# Editing a minibinder against a maltokinase cap domain protein

The binder covered a largely hydrophobic surface of strands and loops, bordered by helical segments and several charged side chains. That surface belongs to a maltokinase N-terminal cap domain-containing protein from Corynebacterium, and the sequence shown may be one domain of it.

Target: MMAGMDKLFSACGFDFLDTEELVADLPAERTLWDAPAFDQVRYYADPSGIAVTAMEYEGEWTVLPSFRSGEDVEATLYRAMPFIGILEMEDFRWAVLSDAPFTLPTGNPVGGEKLRGRVRPAVVALDYELTEPAEFSLRSPATERFYQNYKPSLLNPQVELAGTVNNVEKKTNEFGGGEFWVCEIDGLPLIVDAPVEAGQGIRAHGIALCATEYWD

Starting binder: MSVKELVKQYLIDNGLEDMLPEKKLERFMAKLFIKIKKLFVEKGIDWTDASIKVYEKFGSKDD

Predicted complex (target, then binder):
């Protein structure tokens, strides 16, 4: 596989060569210098609705996206790992890549095992195919396996999503330079890297995202 | 039982209990996350497989 390609970010409209070059040009709105698990954390919210969280650990940078556009919902987010949570809504739960830096000493009470509040869930498609119109389905096989075996190595924010596209919005990522499309499927945004049309069915394997109130 | 407690028990079971002080545990979990994401993004390895690989490496790094 091609080294250095970031499929998660390319689907969100980023055209960059590597993580350190992205971070060097990042117009960070906020920087946390005393993050307990990281040497620093930087945050940028793009007008497209994509946000970038960049974290430095022992001289190396890692980045992750979030999506802040769309309707927020009341939910519970359980802390799992730095930037990994388990989102719980009614009887359903799945691991998400969150924008909350759960272990930071700043004003958000990250020290608790769970956060209650408004969140904005989304999915970034890593792979997808267009299908016949279908009923909404969201599954997190990794989360299901984690709760069967309680092995931390099984928990991750991969999900399988299927449904019918209700609405499509094309977005331009101002910082990233590229375009992406937001498909609304039963109220859940699915980010894809090519145009799709309302009324089409879709099946996607992706990364579940969750924007929180932490950066508000 | 929280995921944090499950990770603590995993460390104990694998002889890594010196990572149990809260600050060390948080830093260790951040290291795991970063390595897993790096394998996932840069090597195209499925996240589940990447996670298993990283956990096996740390469980056996004294070998």
């Amino acid at each position: 596989m091609m080294a250095g390609m970031d499929k998660l970010f390319s689907a969100c409209g980023f055209d960059f060569l590597d993580t350190e070059e992205l971070v060097a040009d990042l117009p960070a709105e906020r920087t946390l210098w005393d993050a307990p698990a990281f040497d620093q954390v930087r945050y940028y919210a793009d007008p497209s609705g994509i946000a970038v969280t960049a974290m430095e650990y022992e001289g190396e940078w890692t980045v992750l996206p979030s999506f802040r556009s769309g309707e927020d919902v009341e939910a519970t987010l359980y802390r799992a790992m730095p930037f990994i949570g388990i989102l719980e809504m009614e009887d359903f739960r799945w691991a998400v890549l969150s924008d909350a830096p759960f272990t930071l000493p700043t004003g958000n009470p990250v020290g608790g095992e769970k956060l209650r509040g408004r969140v904005r869930p989304a999915v970034v498609a890593l792979d997808y195919e267009l299908t016949e119109p279908a009923e909404f389905s969201l599954r997190s096989p990794a989360t299901e396996r984690f709760y069967q075996n309680y092995k931390p190595s099984l928990l991750n924010p991969q999900v399988e999503l299927a449904g019918t596209v209700n609405n499509v919005e094309k977005k331009t990522n101002e910082f990233g330079g590229g375009e992406f499309w937001v498909c609304e499927i039963d109220g859940l945004p699915l980010i894809v890297d090519a145009p799709v049309e309302a009324g089409q069915g879709i099946r996607a394997h992706g990364i579940a995202l969750c924007a929180t109130e932490y950066w508000d | 039982m929280s995921v944090k407690e499950l990770v603590k028990q995993y460390l104990i079971d694998n002889g890594l209990e010196d990572m149990l002080p809260e600050k060390k545990l948080e830093r260790f979990m951040a290291k795991l996350f970063i390595k897993i994401k790096k394998l996932f993004v840069e090597k195209g390895i499925d996240w589940t497989d990447a996670s298993i690989k990283v956990y096996e490496k740390f469980g056996s790094k004294d070998d």

All structures and outcomes here were computed, and none was measured in an experiment.

The 63-residue binder laid helix 2 across this surface, with helices 1 and 3 adding further contacts. Each candidate was made from the best design so far, called the parent, and its edits were carried forward only if it improved on that parent.

Candidate 1. Of the parent and the K23I/K37F variant, the parent was by far the better predicted binder. In helix 2, binder K37 had formed a salt bridge with target D6, hydrogen-bonded to the backbone of V63 and lain against T62 and L64. Binder K23 had no lasting contact. Phenylalanine cannot make lysine's polar bonds, but the variant could not be placed reliably on the target, and neither edit could be blamed alone.

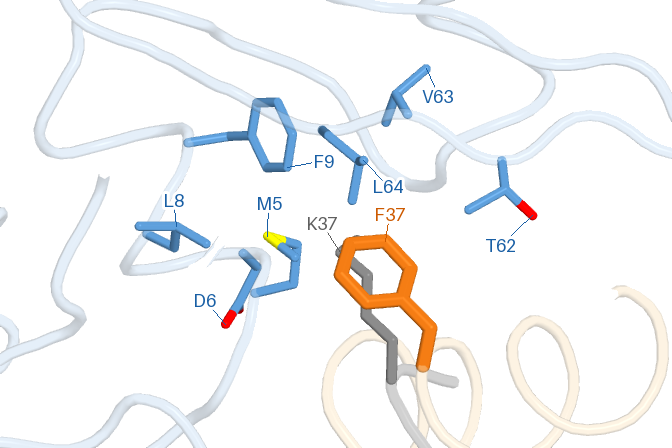
K37F is shown near target D6, T62, V63 and L64, with the old side chain gray, the new one orange and target residues blue. The close-ups each come from a single predicted structure, whose polar contacts are dashed; the discussion ignores those that don't recur across predictions.

Candidate 2. With K4R/F40W/Y55F, predicted affinity fell sharply. Binder R4 gained a hydrogen bond to target T106 but still held a positive charge near R79. In helix 2, binder W40 kept target I207 while exchanging L126 for G4 and M5, and in helix 3, F55 added target M81. The larger indole may have fitted poorly where phenylalanine had sat, although its effect was not isolated.

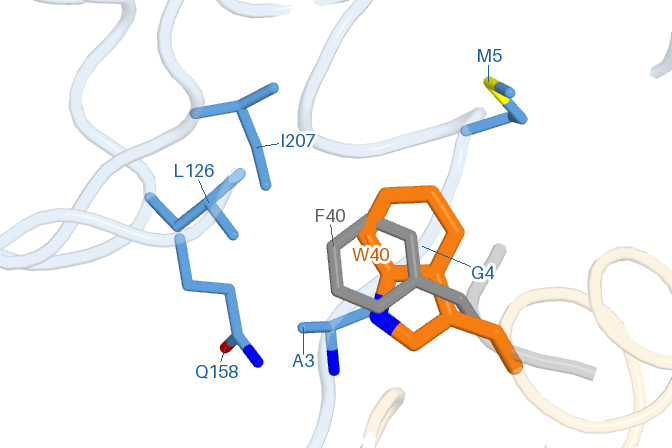
F40W is shown with target G4, M5, L126 and I207.

Candidate 3. Edited by R27L/Y55T, the binder was expected to bind less strongly. R27 in helix 2 had paired with target D39 and rested on Y57, while Y55 in helix 3 had covered target P152 and S153. The variant adopted a different pose, with L27 only grazing target D6 and T55 grazing target T103. Losing a charge and a ring at separate sites may have unsettled the original orientation.

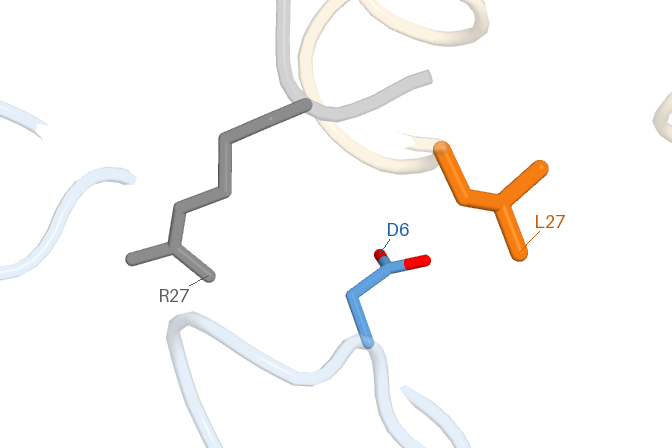
R27L is shown near target D6, with the parent laid onto the variant's pose.

Candidate 4. Between the parent and E26D/D46N, the prediction strongly favored the parent. Both edits were conservative: binder D26 in helix 2 kept the salt bridge to target R79, and loop residue N46 kept the hydrogen bond to target Q158. Elsewhere some packing was gained, but binder K37 lost its salt bridge to target D6. The contacts did not clearly explain so large a drop.

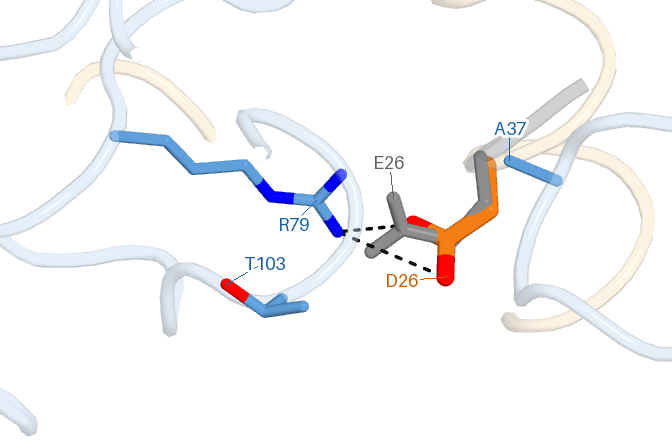
E26D is shown with target A37, R79 and T103.

Candidate 5. After P21D/F33L, computed affinity dropped steeply. Binder P21, in a loop, had no persistent partner, whereas F33 in helix 2 had nestled among target M55, L64, F83, I84 and L97. No dependable binding pose emerged. Leucine may have been too small to fill that hydrophobic pocket, though replacing a rigid proline could also have disturbed the binder's shape.

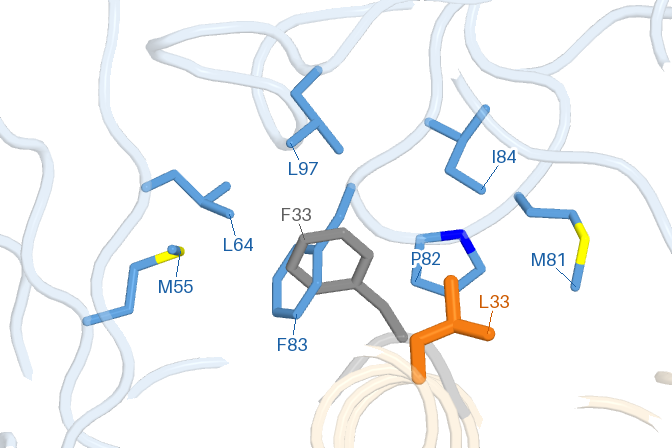
F33L is shown among target M55, L64, F83, I84 and L97.

Candidate 6. Carrying V3K/K37H, the binder was predicted to bind far less strongly, and its position on the target became uncertain. V3 in helix 1 had touched target A80 and F146, a nonpolar setting that offers little to a charged lysine. At binder position 37, the shorter, mostly neutral histidine would be unlikely to preserve the salt bridge to target D6. Either edit could have contributed.

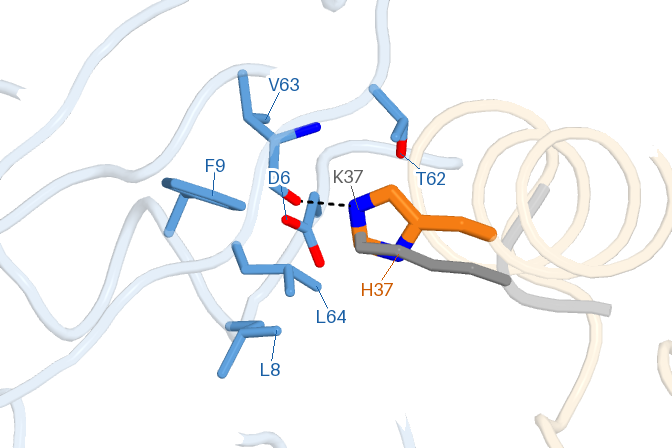
K37H is shown with target D6, T62, V63 and L64.

Candidate 7. Of the parent and K37F/Y55F, the better predicted binder was the variant, which became the new parent. Binder F37 gave up the polar bonds to target D6 and V63 and packed against L8, T62 and L64, plausibly a good setting for a nonpolar ring. Binder F55 only brushed target M81, while binder W47 gained target I84. Each edit had appeared in a much poorer design, in candidates 1 and 2, so their companions evidently mattered, and neither earned the credit alone.

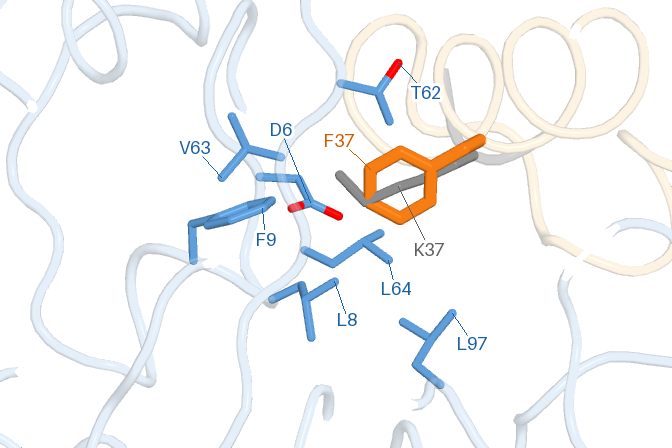
K37F is shown with target D6, L8, T62 and L64.

Candidate 8. With A30S/F40G, modelled affinity decreased greatly, and no trustworthy pose was found. Both positions lay in helix 2, where A30 had fitted against target F38, Y57 and F83, and F40 against target L126 and I207. Serine brought a hydroxyl to a position surrounded by aromatic rings. Glycine removed a whole side chain and tends to destabilize helices, so both packing and folding may have suffered.

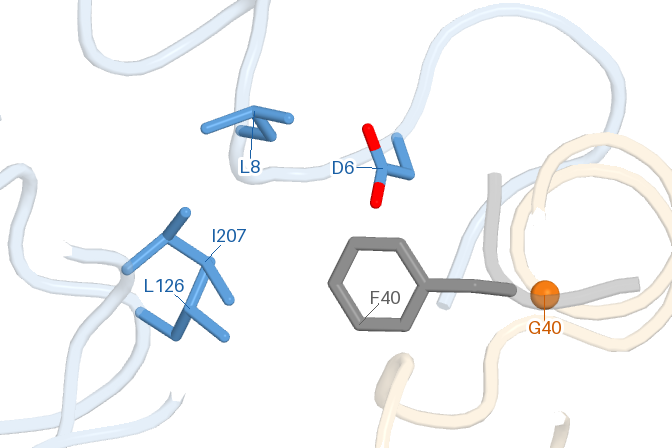
F40G is shown near target L8, L126 and I207, with the variant laid onto the parent's pose.

Candidate 9. Given R27Y/S51Y, the binder was expected to bind much more weakly. Binder R27 had formed salt bridges with target D39 and E58 and a hydrogen bond to the backbone of A37. S51 in helix 3 had lightly touched target M81 and L155. Tyrosine could not supply the charge at 27 and may have been too bulky at 51, but the variant gave no reliable pose in which to check this.

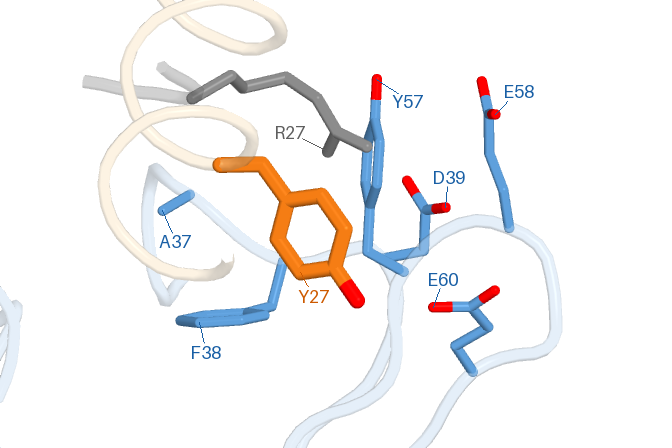
R27Y is shown with target A37, D39, Y57 and E58.

Candidate 10. Between the parent and V3Y/V41K, the parent was the better binder in the prediction. Binder Y3 kept target M81 and P82 and exchanged A80 for P152. Late in helix 2, where valine had made little contact, K41 formed a salt bridge with target D6 and leaned on F9. Meanwhile binder W47 lost target I207, suggesting that the new contacts came at a cost to neighboring packing.

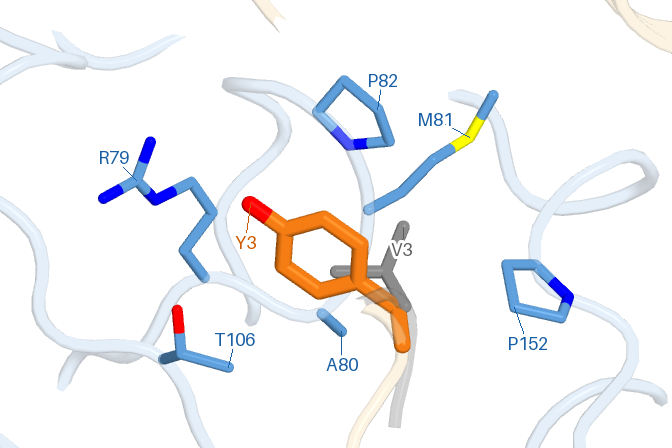
V3Y is shown with target A80, M81, P82 and P152.

Candidate 11. After Y10L/E56D/K57E, predicted affinity increased, and all three edits were carried forward. Position 10 in helix 1 and positions 56 and 57 in helix 3 had no stable target contact before or after. Elsewhere, binder F33 and I34 both gained packing against target M55, although binder K4 came near the like-charged target R79. The benefit was presumably indirect, perhaps through the arrangement of the helices, and could not be assigned to one edit.

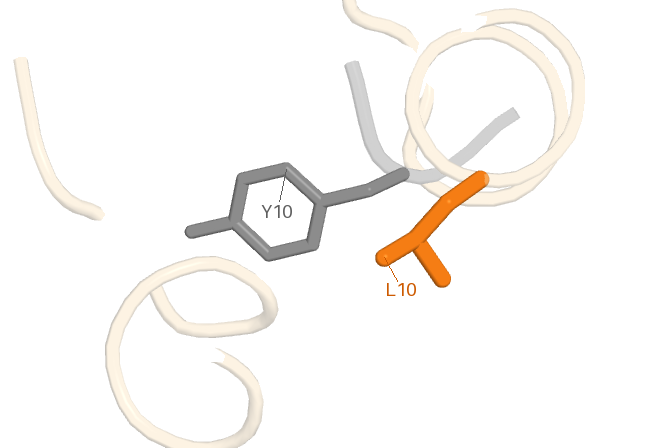
Y10L is shown with no target residue near enough to draw.

Candidate 12. Edited by K31R/L32F/D46G, the binder was computed to bind far less strongly. In helix 2, R31 still rested on target Y57, but F32 lost the contact that leucine had made with target M81. Binder G46 gave up the hydrogen bond to target Q158, and the salt bridge between binder E26 and target R79 also disappeared. These losses, perhaps with a more flexible loop, may have added up.

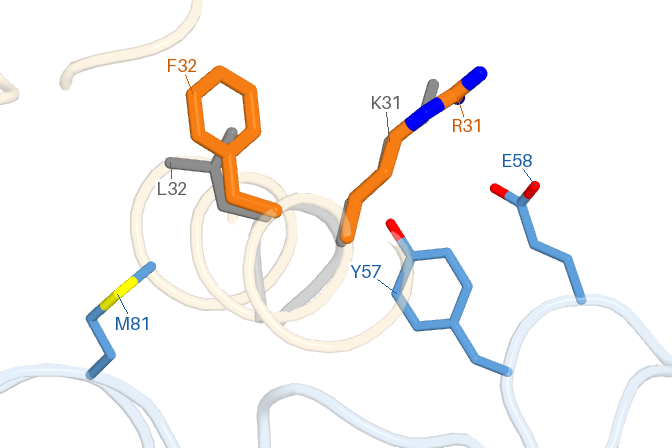
K31R and L32F are shown with target Y57, E58 and M81.

Candidate 13. Of the parent and R27W/A30I/F37Y, the parent was the stronger predicted binder. Binder W27 lost the salt bridge to target D39 and scarcely reached Y57. The bulkier binder I30 kept target F38 but traded A37 and Y57 for P82, while binder F33 and I34 both lost target M55. Binder Y37 added a hydrogen bond to the backbone of target V63, apparently too little to offset the losses along helix 2.

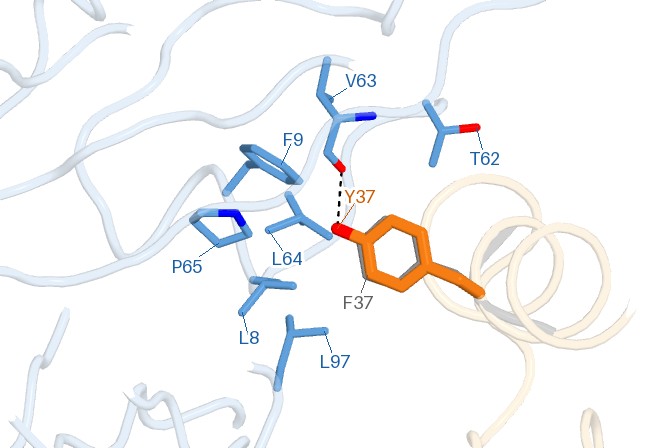
F37Y is shown with target L8, T62, V63 and L64.

Candidate 14. With R27V/W47I, expected affinity fell a long way, and the binder had no well-defined placement. W47 in helix 3 had spread its indole across target I84, N156, P157, Q158 and I207, an area that isoleucine could hardly cover. Valine at binder position 27 could not pair with target D39. The edits probably weakened two separate anchors at once.

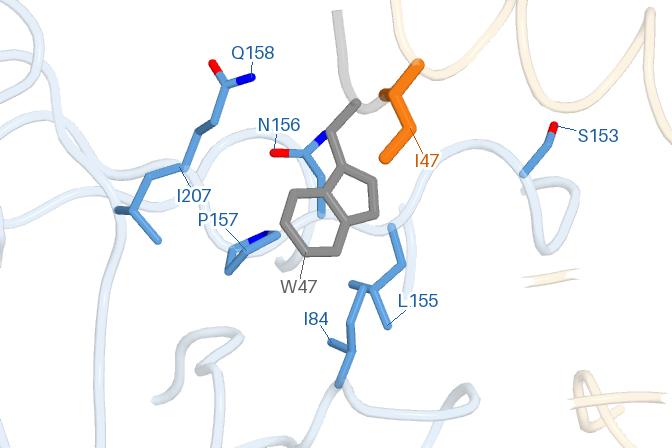
W47I is shown among target I84, N156, P157, Q158 and I207.

Candidate 15. Carrying F33L/F37K/F55Y, the binder was predicted to bind much less tightly. Two edits restored starting residues: binder K37 regained its salt bridge to target D6 but lost L8, and binder Y55 kept target S153 but lost P152. Binder L33 touched target M81, P82 and F83 and no longer reached M55, L64, I84 or L97. As in candidate 5, an underfilled pocket was plausible, though undoing the edits of candidate 7 may also have mattered.

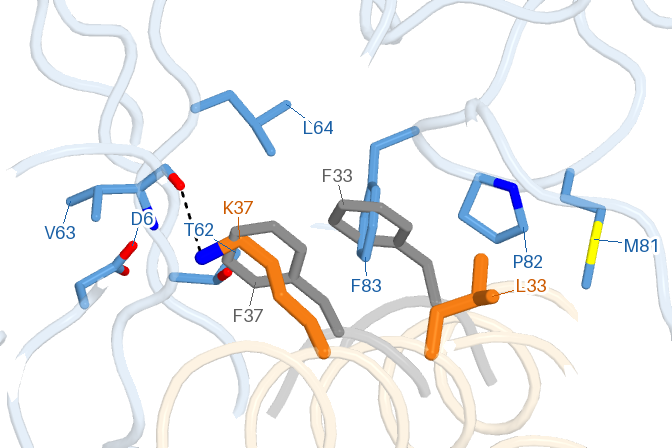
F33L and F37K are shown with target D6, L64, M81, P82 and F83.

Candidate 16. Between the parent and M29F/G44H, the prediction favored the parent. In helix 2, F29 kept target M81 and added P82, while loop residue H44 settled against target D6. However, binder E26 lost its salt bridge to target R79, and binder I34 lost target M55. The larger side chains may have nudged the helix away from more useful contacts.

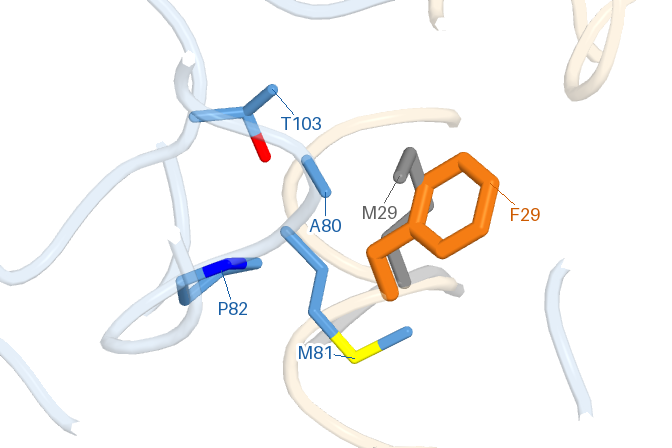
M29F is shown with target A80, M81, P82 and T103.

Candidate 17. After I34A/F40R/F55Y, computed affinity decreased severely, leaving no credible pose. Binder I34 had packed against target F38, M55 and Y57, and binder F40 against target L8, L126 and I207. Alanine probably left a gap at the first site, and arginine would have brought charge into the nonpolar second. Tyrosine at binder position 55 had been compatible with a defined pose before, making the helix 2 edits the likelier causes.

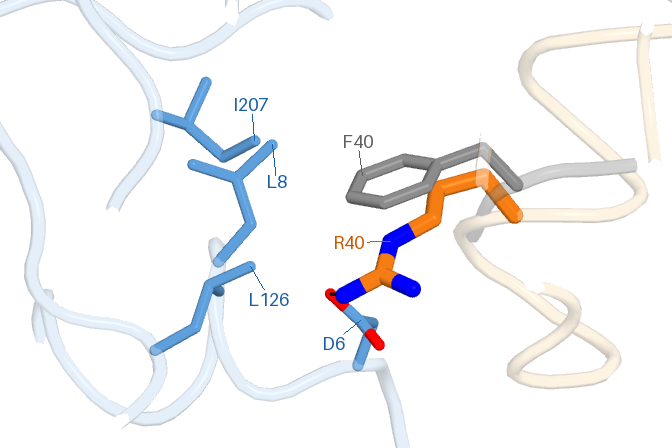
F40R is shown with target D6, L8, L126 and I207.

Candidate 18. Given R27L/V41F/T48H, the binder was expected to bind far more weakly. Binder F41 kept the backbone hydrogen bond with target M5 and added packing against F9 and V63. But binder L27 lost the salt bridge to target D39, H48 in helix 3 lost the hydrogen bond to target N156, and binder L6 left target Y150 and P152. The extra hydrophobic contact apparently could not make up for these losses.

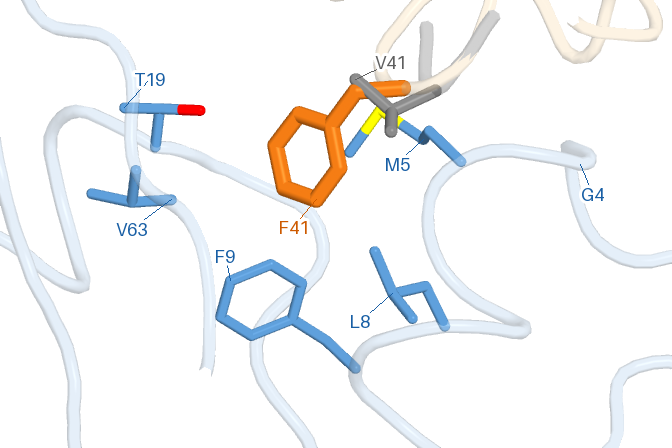
V41F is shown with target M5, F9 and V63.

The best design was candidate 11, which carried Y10L/K37F/Y55F/E56D/K57E relative to the start. It was predicted to bind far better than the starting binder, and its interface was modelled with confidence.

Final binder: MSVKELVKQLLIDNGLEDMLPEKKLERFMAKLFIKIFKLFVEKGIDWTDASIKVFDEFGSKDD

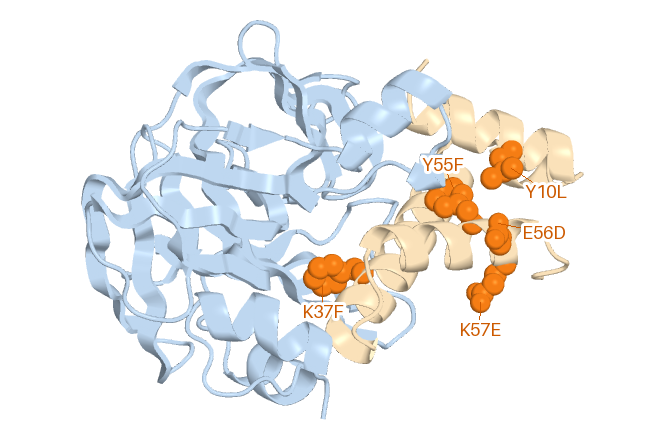
The final complex is shown with the target pale blue, the binder pale orange and the side chains that differ from the start as orange spheres.

The predictions favored a hydrophobic face on binder helix 2: an aromatic F33 in the pocket lined by target M55, L64, F83, I84 and L97, a small A30 and a branched I34 against target F38 and Y57, and F40 against target L8, L126 and I207. In helix 3 they favored the broad ring of W47. Binder F37 and F55 were preferred as a pair, and edits away from the interface also helped as a group.

Around that core, the favored design kept binder R27, E26 and K38 opposite target D39, R79 and E60, respectively, and hydrogen bonds from binder D46 and T48 to target Q158 and N156. Since every candidate combined edits, these preferences remain inferences. The predictions argued against shrinking the core side chains, placing charge on nonpolar patches, removing the positive charge at binder position 27, and adding bulk that gains a local contact at the expense of others.